# Fitting a nanobody to an aspartate/glutamate leucyltransferase

How can one binder satisfy a surface that is both oily and charged? This site on a gammaproteobacterial aspartate/glutamate leucyltransferase sets aromatic strands beside a loop and a helix rich in acidic residues. Rings generally gain from being shielded from water, while carboxylates need polar partners to replace any water they lose.

The target sequence, possibly a single domain, is: MANPCAEGRALSHLESIQFFQSPAHACSYLEGRQATTVFADPERQISTEEYSTLSGLGFRRSGPYVYKPYCQTCQACVPTRVPVRDFFEGRRHRRIRRLNADLSMQITPPRDNETLWLLYQRYIRARHADGDMYPPSREQFSDFLVVGRPEARFIEFSLDERLIAVAVVDWLSDSLSAIYTFFDPSESKRSLGTFAILELISRAKHLGLSFVYLGYWIEQSPKMNYKGDFLPQERLGPSGWQRYPIPPLR

The starting nanobody is: DVQLVESGGGLVNPGGSLRLSCAASGRISSIRAMGWFRQAPGKEREFVVAIKSSGRTDDAVSLEGRFTISRDNAKNTVYLQINSLRPEDTAVYYCASEKLLPPGLLLLPRGYDYWGQGTLVTVSS

Structure prediction before any mutation:
Amino acid sequence: MANPCAEGRALSHLESIQFFQSPAHACSYLEGRQATTVFADPERQISTEEYSTLSGLGFRRSGPYVYKPYCQTCQACVPTRVPVRDFFEGRRHRRIRRLNADLSMQITPPRDNETLWLLYQRYIRARHADGDMYPPSREQFSDFLVVGRPEARFIEFSLDERLIAVAVVDWLSDSLSAIYTFFDPSESKRSLGTFAILELISRAKHLGLSFVYLGYWIEQSPKMNYKGDFLPQERLGPSGWQRYPIPPLR
Amino acid sequence: DVQLVESGGGLVNPGGSLRLSCAASGRISSIRAMGWFRQAPGKEREFVVAIKSSGRTDDAVSLEGRFTISRDNAKNTVYLQINSLRPEDTAVYYCASEKLLPPGLLLLPRGYDYWGQGTLVTVSS
């Protein structure tokens, strides 16, 4: 089994993890392309430290599964992270913060209750009826977002006493990782998806962490290209993490 | 938990067709995908085709579109239509279900939580 992260050397603390590669399959993001995916062994318990290291190597999670794209001819799925100390808020970001200054925030362990389920259901039906998460079920909500990894927390945003958004976030060794955000679709003027990322960046900075992982940026994908709007950011390429925009020569 | 029961296997002539069924019961609302795998004598279990709860399907590229999955939600049953049968299609065919779909895991036996007992398809030579 190839170890796509190590090429056989720099990952000695990960050497007991077996990795598996999927057969070629249709790409979920870009029509007409073939994809291959690498998975960490689902039967192997992966520590927070191991998961943090894998995240820095471009791995993400879906529920309990830790994976990365490993496509032979396509490099469109670009892992991204924000170096929080260098992050710069533009005019649009400041406006979004003002629009949401009336929200309260609570951090909780992942949980499954009627209020959270109904918000998730409304979100999927309104925003993702054309995707593989449709139709939503409460069991799927639980398996996808509640029963995942011990690092996960919900950041719940409420207007007065009404829950309107949830960010599912993993607390890693030196970073926060944005796993999934769902929100009340009737509150579209608030730009709650962008707001949640801004709050993660602020929180990571307050905690003295270095990064917020945003998952994969895909320039050609309307659903995934917005992740490029948080600047400066780092993008993982063949030579490692690179800063964007590219800094001027000194 | 989910129980899966396959039926419809048997002996067929080359070039013929066969339809396999897989009935699901139990916690069926937890199912996000159902798939068909096959295992020929002396070989590893290989992916054939799957259908997601969304209705979208994925099939093994090497099988050249001869295998089609469909679903009857009223009966909680998926079907595998096998056309233009060849002797190399002789195998035990397994139905499986899973609760969660990271990209690509659908194509691996490790990605499935529950399995049926299998049904034998024999294509005469």
């Amino acid at each position: 089994m190839a170890n796509p992260c190590a090429e056989g050397r720099a990952l000695s603390h990960l050497e007991s993890i077996q990795f598996f590669q999927s057969p070629a399959h249709a790409c979920s993001y870009l029509e007409g392309r073939q994809a291959t995916t690498v998975f960490a062994d689902p039967e192997r318990q992966i520590s927070t430290e191991e998961y943090s290291t894998l995240s820095g190597l471009g791995f993400r999670r879906s529920g309990p599964y830790v994976y990365k794209p490993y496509c032979q001819t396509c490099q469109a799925c670009v892992p991204t992270r924000v170096p929080v100390r260098d992050f710069f808020e533009g005019r649009r970001h400041r406006r979004i913060r003002r629009l949401n200054a009336d929200l309260s925030m609570q951090i909780t362990p992942p949980r499954d209750n009627e209020t959270l389920w109904l918000l998730y259901q409304r979100y999927i039906r309104a925003r993702h009826a054309d995707g593989d998460m449709y139709p939503p079920s409460r069991e799927q909500f639980s398996d996808f977002l509640v029963v995942g990894r011990p690092e996960a927390r919900f950041i719940e945003f409420s207007l007065d006493e009404r829950l309107i958004a949830v960010a599912v976030v993993d607390w890693l060794s030196d970073s926060l990782s944005a796993i999934y955000t769902f929100f009340d679709p009737s509150e579209s003027k608030r730009s709650l998806g962008t707001f949640a990322i801004l709050e993660l960046i602020s929180r990571a900075k307050h905690l003295g962490l270095s990064f917020v992982y945003l998952g994969y940026w895909i320039e050609q994908s309307p659903k995934m290209n917005y992740k490029g709007d948080f600047l400066p950011q780092e993008r993982l390429g063949p030579s490692g993490w690179q800063r964007y925009p590219i800094p001027p020569l000194r | 938990d989910v129980q899966l029961v396959e039926s419809g296997g048997g002996l067929v002539n080359p070039g013929g067709s066969l339809r396999l069924s897989c009935a699901a019961s139990g916690r069926i609302s937890s199912i996000r995908a159902m798939g068909w795998f096959r295992q020929a004598p002396g070989k590893e279990r290989e992916f054939v085709v799957a259908i997601k709860s969304s209705g979208r399907t994925d099939d093994a590229v090497s099988l050249e579109g001869r295998f089609t999955i469909s679903r009857d939600n009223a009966k909680n049953t998926v079907y595998l239509q096998i056309n233009s049968l060849r002797p190399e299609d002789t195998a035990v065919y397994y139905c499986a279900s899973e609760k969660l779909l990271p990209p690509g895991l659908l194509l691996l036996p490790r990605g499935y939580d529950y399995w049926g007992q299998g049904t034998l398809v024999t294509v005469s030579s």

All structures and outcomes here come from computation, not from binding measurements. Residues are numbered sequentially along each chain, without an antibody scheme. Each mutant is built on the current lead, initially the starting nanobody, and compared with it.

## 1. What happens when L107F puts a ring in CDR3?

The mutant outperforms the starting design in silico and becomes the current lead. Like the leucine before it, binder F107 rests against target loop residues P23 and H25. Since the partners are unchanged, the gain probably comes from a flat aromatic face fitting their rings better.

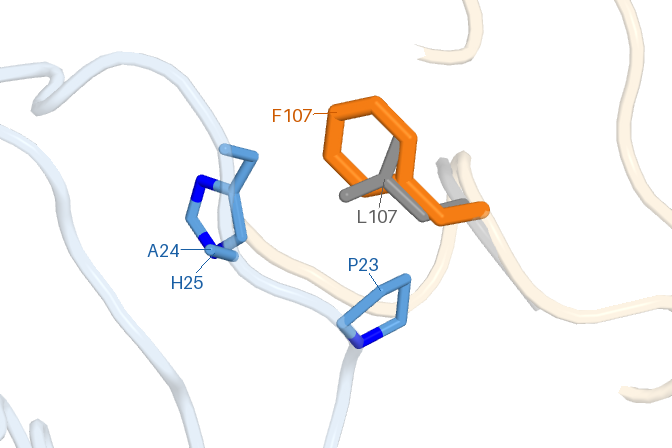
L107F beside target P23, A24 and H25, with the old side chain gray, the new one orange and target residues blue. The close-ups each come from a single predicted structure, whose polar contacts are dashed; a bond that most other predictions lack is treated as absent in the text.

## 2. How does R32K, an exchange of positive residues in CDR1, fare?

The calculation disfavors it, so R32 stays. The arginine hydrogen-bonds to the target backbone at D132, M133 and P135 and leans on Q140. Lysine adds contact with M133 and keeps the rest, except the bond to D132. Arginine's broad guanidinium group likely spans this run of carbonyls better than a compact amine can.

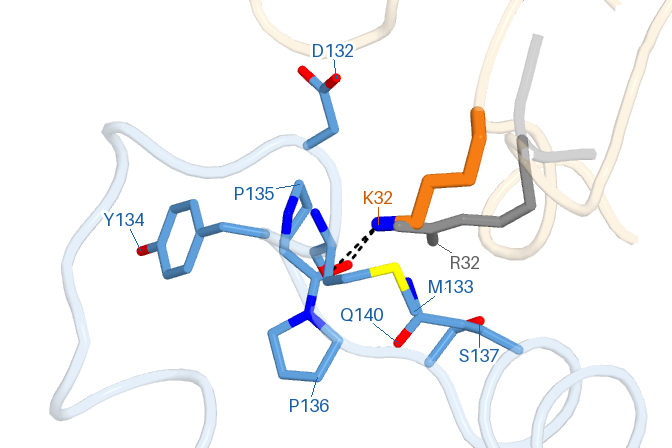
R32K with target residues D132 through S137 and Q140.

## 3. What do P102I/L105F do together in CDR3?

The pair is predicted to stabilize the complex, and both substitutions enter the current lead. Binder I102 keeps the proline's contacts with target S62, Y65 and Y67 but gives up F39, while F105 touches F39 and Y65 as leucine did. CDR1 also adjusts, with binder R27 gaining a salt bridge to target D143. Larger nonpolar groups plausibly suit these aromatic strands, but neither substitution can be credited separately.

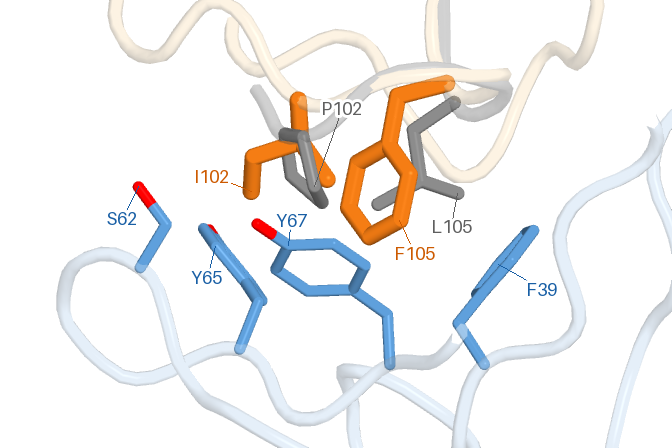
P102I/L105F among target F39, S62, Y65 and Y67.

## 4. What follows when S29R adds a positive charge to CDR1?

The mutant underperforms by a wide margin in silico and is dropped. Binder S29 contacts target E139 and makes a backbone hydrogen bond to S137, whereas the arginine loses that bond and only grazes E139. Binder R27 also lets go of target E139 and D143. In this model, CDR1 seems to loosen without putting the new charge to use.

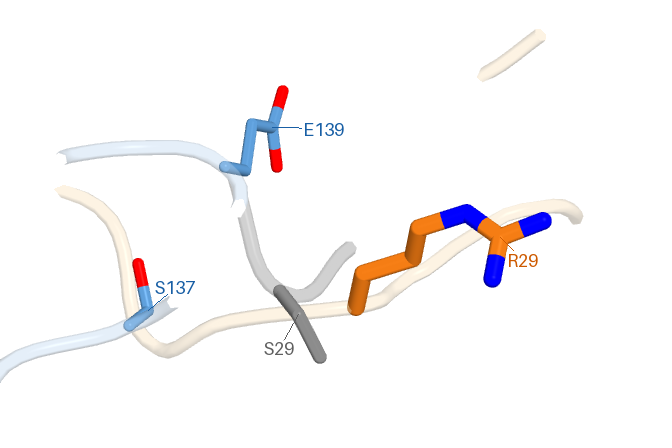
S29R near target S137 and E139.

## 5. And if R27S takes a charge out of CDR1?

Predicted affinity is essentially unchanged, and the current lead keeps R27. Serine has no lasting hold on the target, forfeiting the arginine's contact with E139 and salt bridge to D143. Meanwhile, binder S29 gains a hydrogen bond to target E139, and R32 gains bonds to the target backbone. These may compensate, making the salt bridge dispensable here.

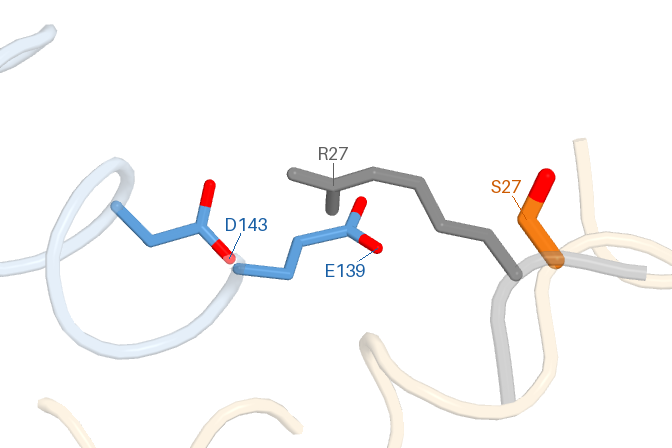
R27S with target E139 and D143.

## 6. What comes of E98M at the base of CDR3?

This substitution is favored by the calculation and joins the current lead. Neither glutamate nor methionine touches the target consistently, so direct contacts do not explain the result. Elsewhere, binder S30 regains target E139, and R32 recovers hydrogen bonds to the backbone of D132 and P135. Removing a negative charge may help near an acidic surface, or methionine may support the binder's loops differently.

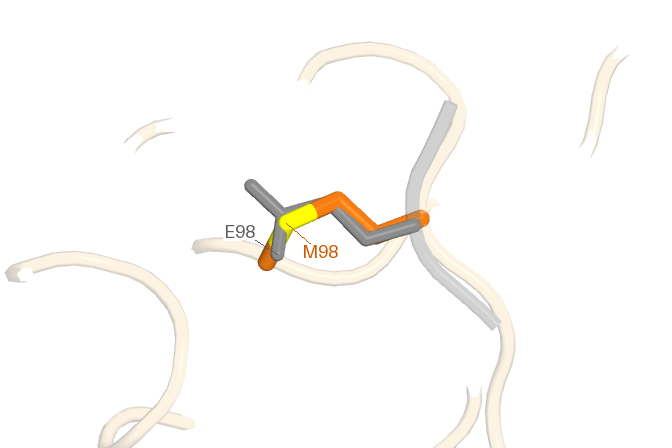
E98M, with no target residue close enough to be drawn.

## 7. How does the complex respond to P103H in CDR3?

The calculation finds little difference, so proline remains. In the current lead's model, it only brushes target H25 and S28. Histidine settles against S28 and hydrogen-bonds to the backbone of target A26, but binder R27 loses its hold on E139 and D143. The gains and losses may roughly cancel.

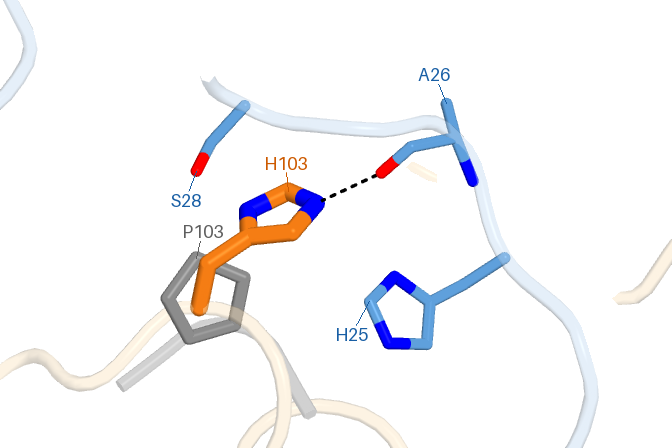
P103H next to target H25, A26 and S28.

## 8. What is the effect of R27M/L108Y, spanning CDR1 and CDR3?

The pair is expected to reduce affinity sharply, and neither substitution is kept. Binder M27 still touches target E139 but cannot form the salt bridge to D143. Y108 retains target S22 and F39, exchanging contact with P23 for a hydrogen bond to the Q21 backbone. Binder K52 also loses its salt bridge to target D132. The earlier tolerance of R27S casts some suspicion on the bulky tyrosine, but this mutant cannot separate the two effects.

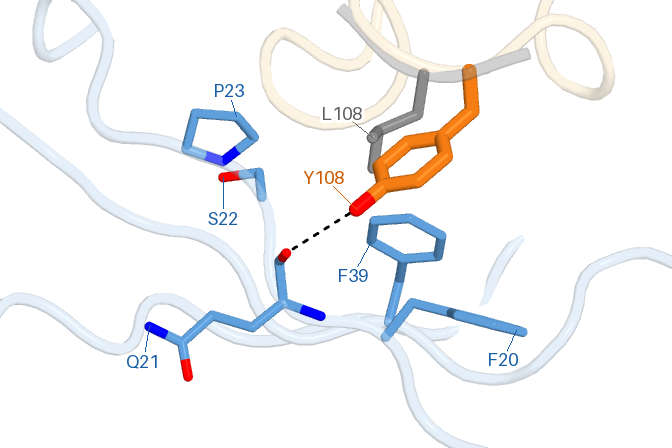
L108Y amid target F20, Q21, S22, P23 and F39.

## 9. How does S29R fare in a binder carrying M98?

Here it is expected to enhance affinity, and it is carried into the current lead. Binder R29 preserves serine's backbone hydrogen bond to target S137 and its contact with E139, then adds a salt bridge to that glutamate. Only E98M distinguishes this mutant from mutant 4. Arginine therefore seems useful when CDR1 stays seated, which may depend on position 98, although variation between predicted poses could also contribute.

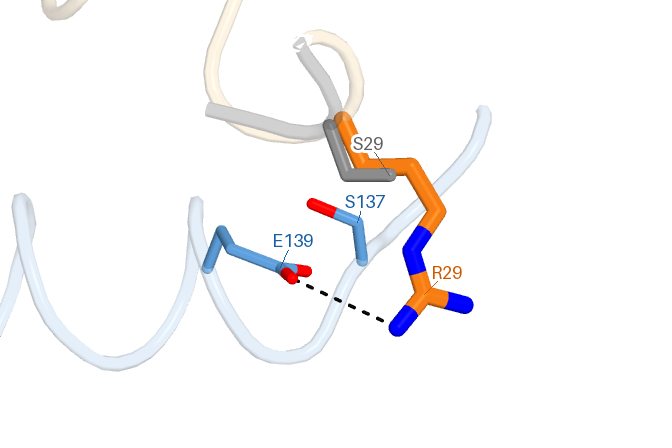
S29R alongside target S137 and E139.

## 10. What does one methyl group, added by G104A, do in CDR3?

It is predicted to destabilize the complex substantially, so glycine stays. Binder G104 skims target S22, H25 and T37, while alanine presses against T37. Farther away, binder R27 loses target E139 and D143, and R29 loses its backbone bond to S137. Glycine may permit a turn or a close approach that even a methyl group disturbs.

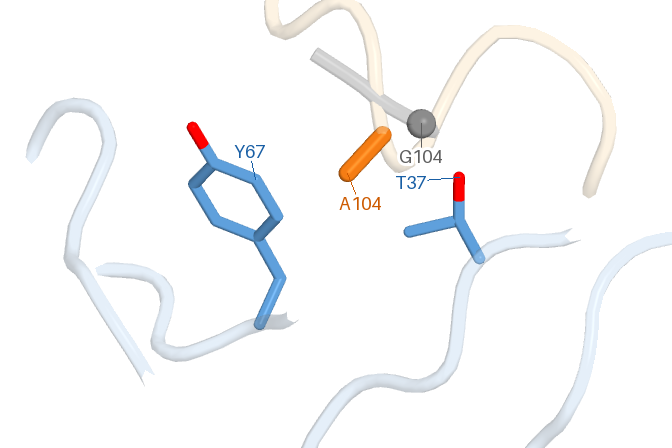
G104A near target T37 and Y67, with the old binder laid onto the new pose.

## 11. What about a long, charged side chain there, with G104R?

This mutant is strongly disfavored by the calculation and is set aside. Where glycine makes only glancing contact, arginine hydrogen-bonds to target T37 and lies against T37 and Y67. Yet binder R27 and R29 suffer the same losses as with alanine. A shared result from such different side chains suggests that the absence of a side chain matters at this position.

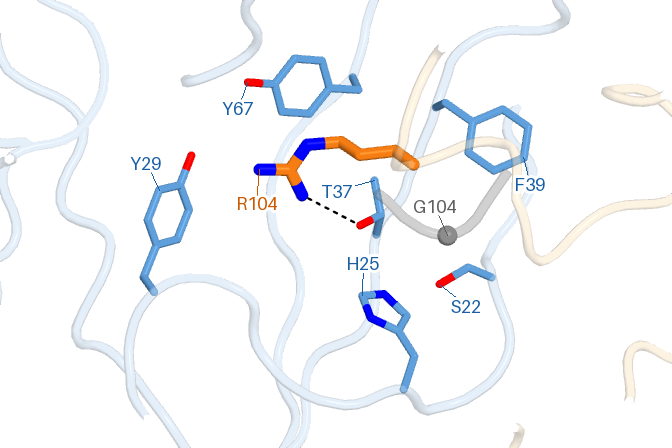
G104R with target S22, H25, Y29, T37, F39 and Y67.

## 12. What changes when R110I makes a CDR3 position nonpolar?

The mutant performs about as well as the current lead in silico and is not adopted. Binder R110 lies against target F20 and forms a salt bridge with D41. Isoleucine keeps F20 and replaces the bridge with contact to target P42. Nonpolar contact apparently serves as well as the charge pair here.

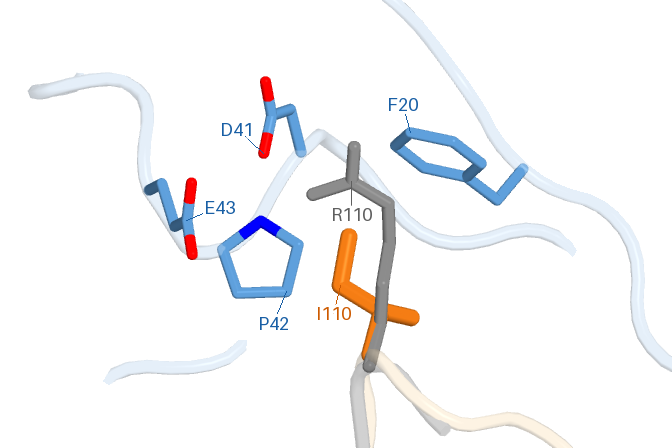
R110I beside target F20, D41, P42 and E43.

## 13. How does a large ring in CDR2, from S53W, affect the complex?

Predicted stability hardly moves, and serine is retained. Binder S53 sits at the fringe of target D132, Y134 and P135, and tryptophan makes only faint contact with the last two. The added bulk seems to find no surface to settle against.

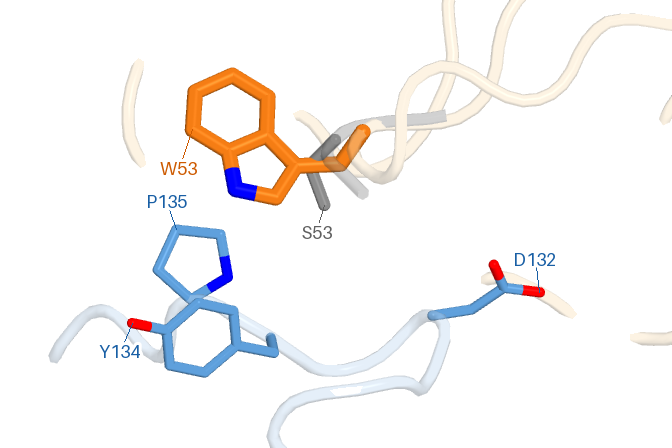
S53W near target D132, Y134 and P135.

## 14. What results from enlarging a CDR3 ring with F105W?

The calculation rates the two about equally, leaving F105 in place. Tryptophan maintains phenylalanine's contacts with target F39 and Y65 and extends to P42. There is evidently room for it, but phenylalanine may already cover the most useful surface.

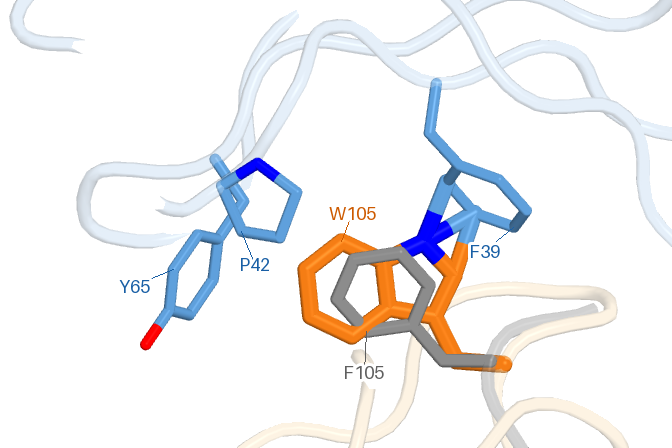
F105W among target F39, P42 and Y65.

## 15. What happens when K99Y trades a CDR3 charge for a ring?

Affinity is expected to fall steeply, so lysine stays. Binder K99 lies against target D143. Tyrosine keeps that contact and adds target Y65, while binder S30 loses E139. Although the lysine shows no salt bridge, its charge may complement the acidic helix in a way that a neutral ring cannot.

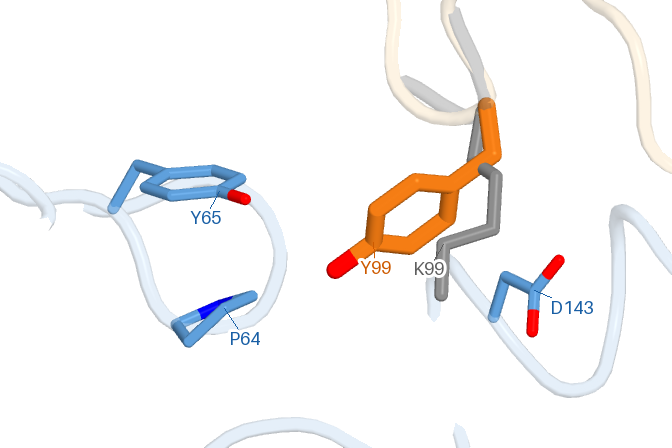
K99Y with target P64, Y65 and D143.

## What this target asks of a binder

The best design overall is mutant 9, which carries S29R/E98M/P102I/L105F/L107F. It far outperforms the starting nanobody in silico, and its interface is predicted with confidence.

Its sequence is: DVQLVESGGGLVNPGGSLRLSCAASGRIRSIRAMGWFRQAPGKEREFVVAIKSSGRTDDAVSLEGRFTISRDNAKNTVYLQINSLRPEDTAVYYCASMKLLIPGFLFLPRGYDYWGQGTLVTVSS

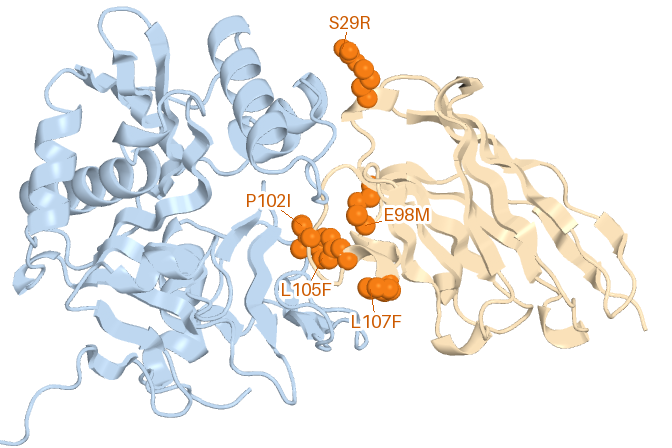
The whole final complex, with the target pale blue, the binder pale orange and side chains that differ from the start as orange spheres.

On the acidic side, the predictions favor positive and hydrogen-bonding groups. They prefer binder R32 along the target's D132–P135 backbone, K99 beside D143, and R29 against E139, the last only in the presence of M98. Binder K52, S54 and R56 all engage target D132, though their importance is untested.

On the aromatic side, they favor nonpolar CDR3 residues: F107 against target P23 and H25, and the I102/F105 pair over F39, Y65 and Y67. Binder L100 and L108 extend this surface, with glycine preferred at 104. Positions 27, 53, 103 and 110 each accept a very different residue with little predicted change, and 105 accepts a larger ring.

The calculations argue against alanine or arginine at 104, lysine at 32, tyrosine at 99 and the R27M/L108Y combination. They favor additions that leave the existing interface seated, since a new local contact often comes with losses in another loop.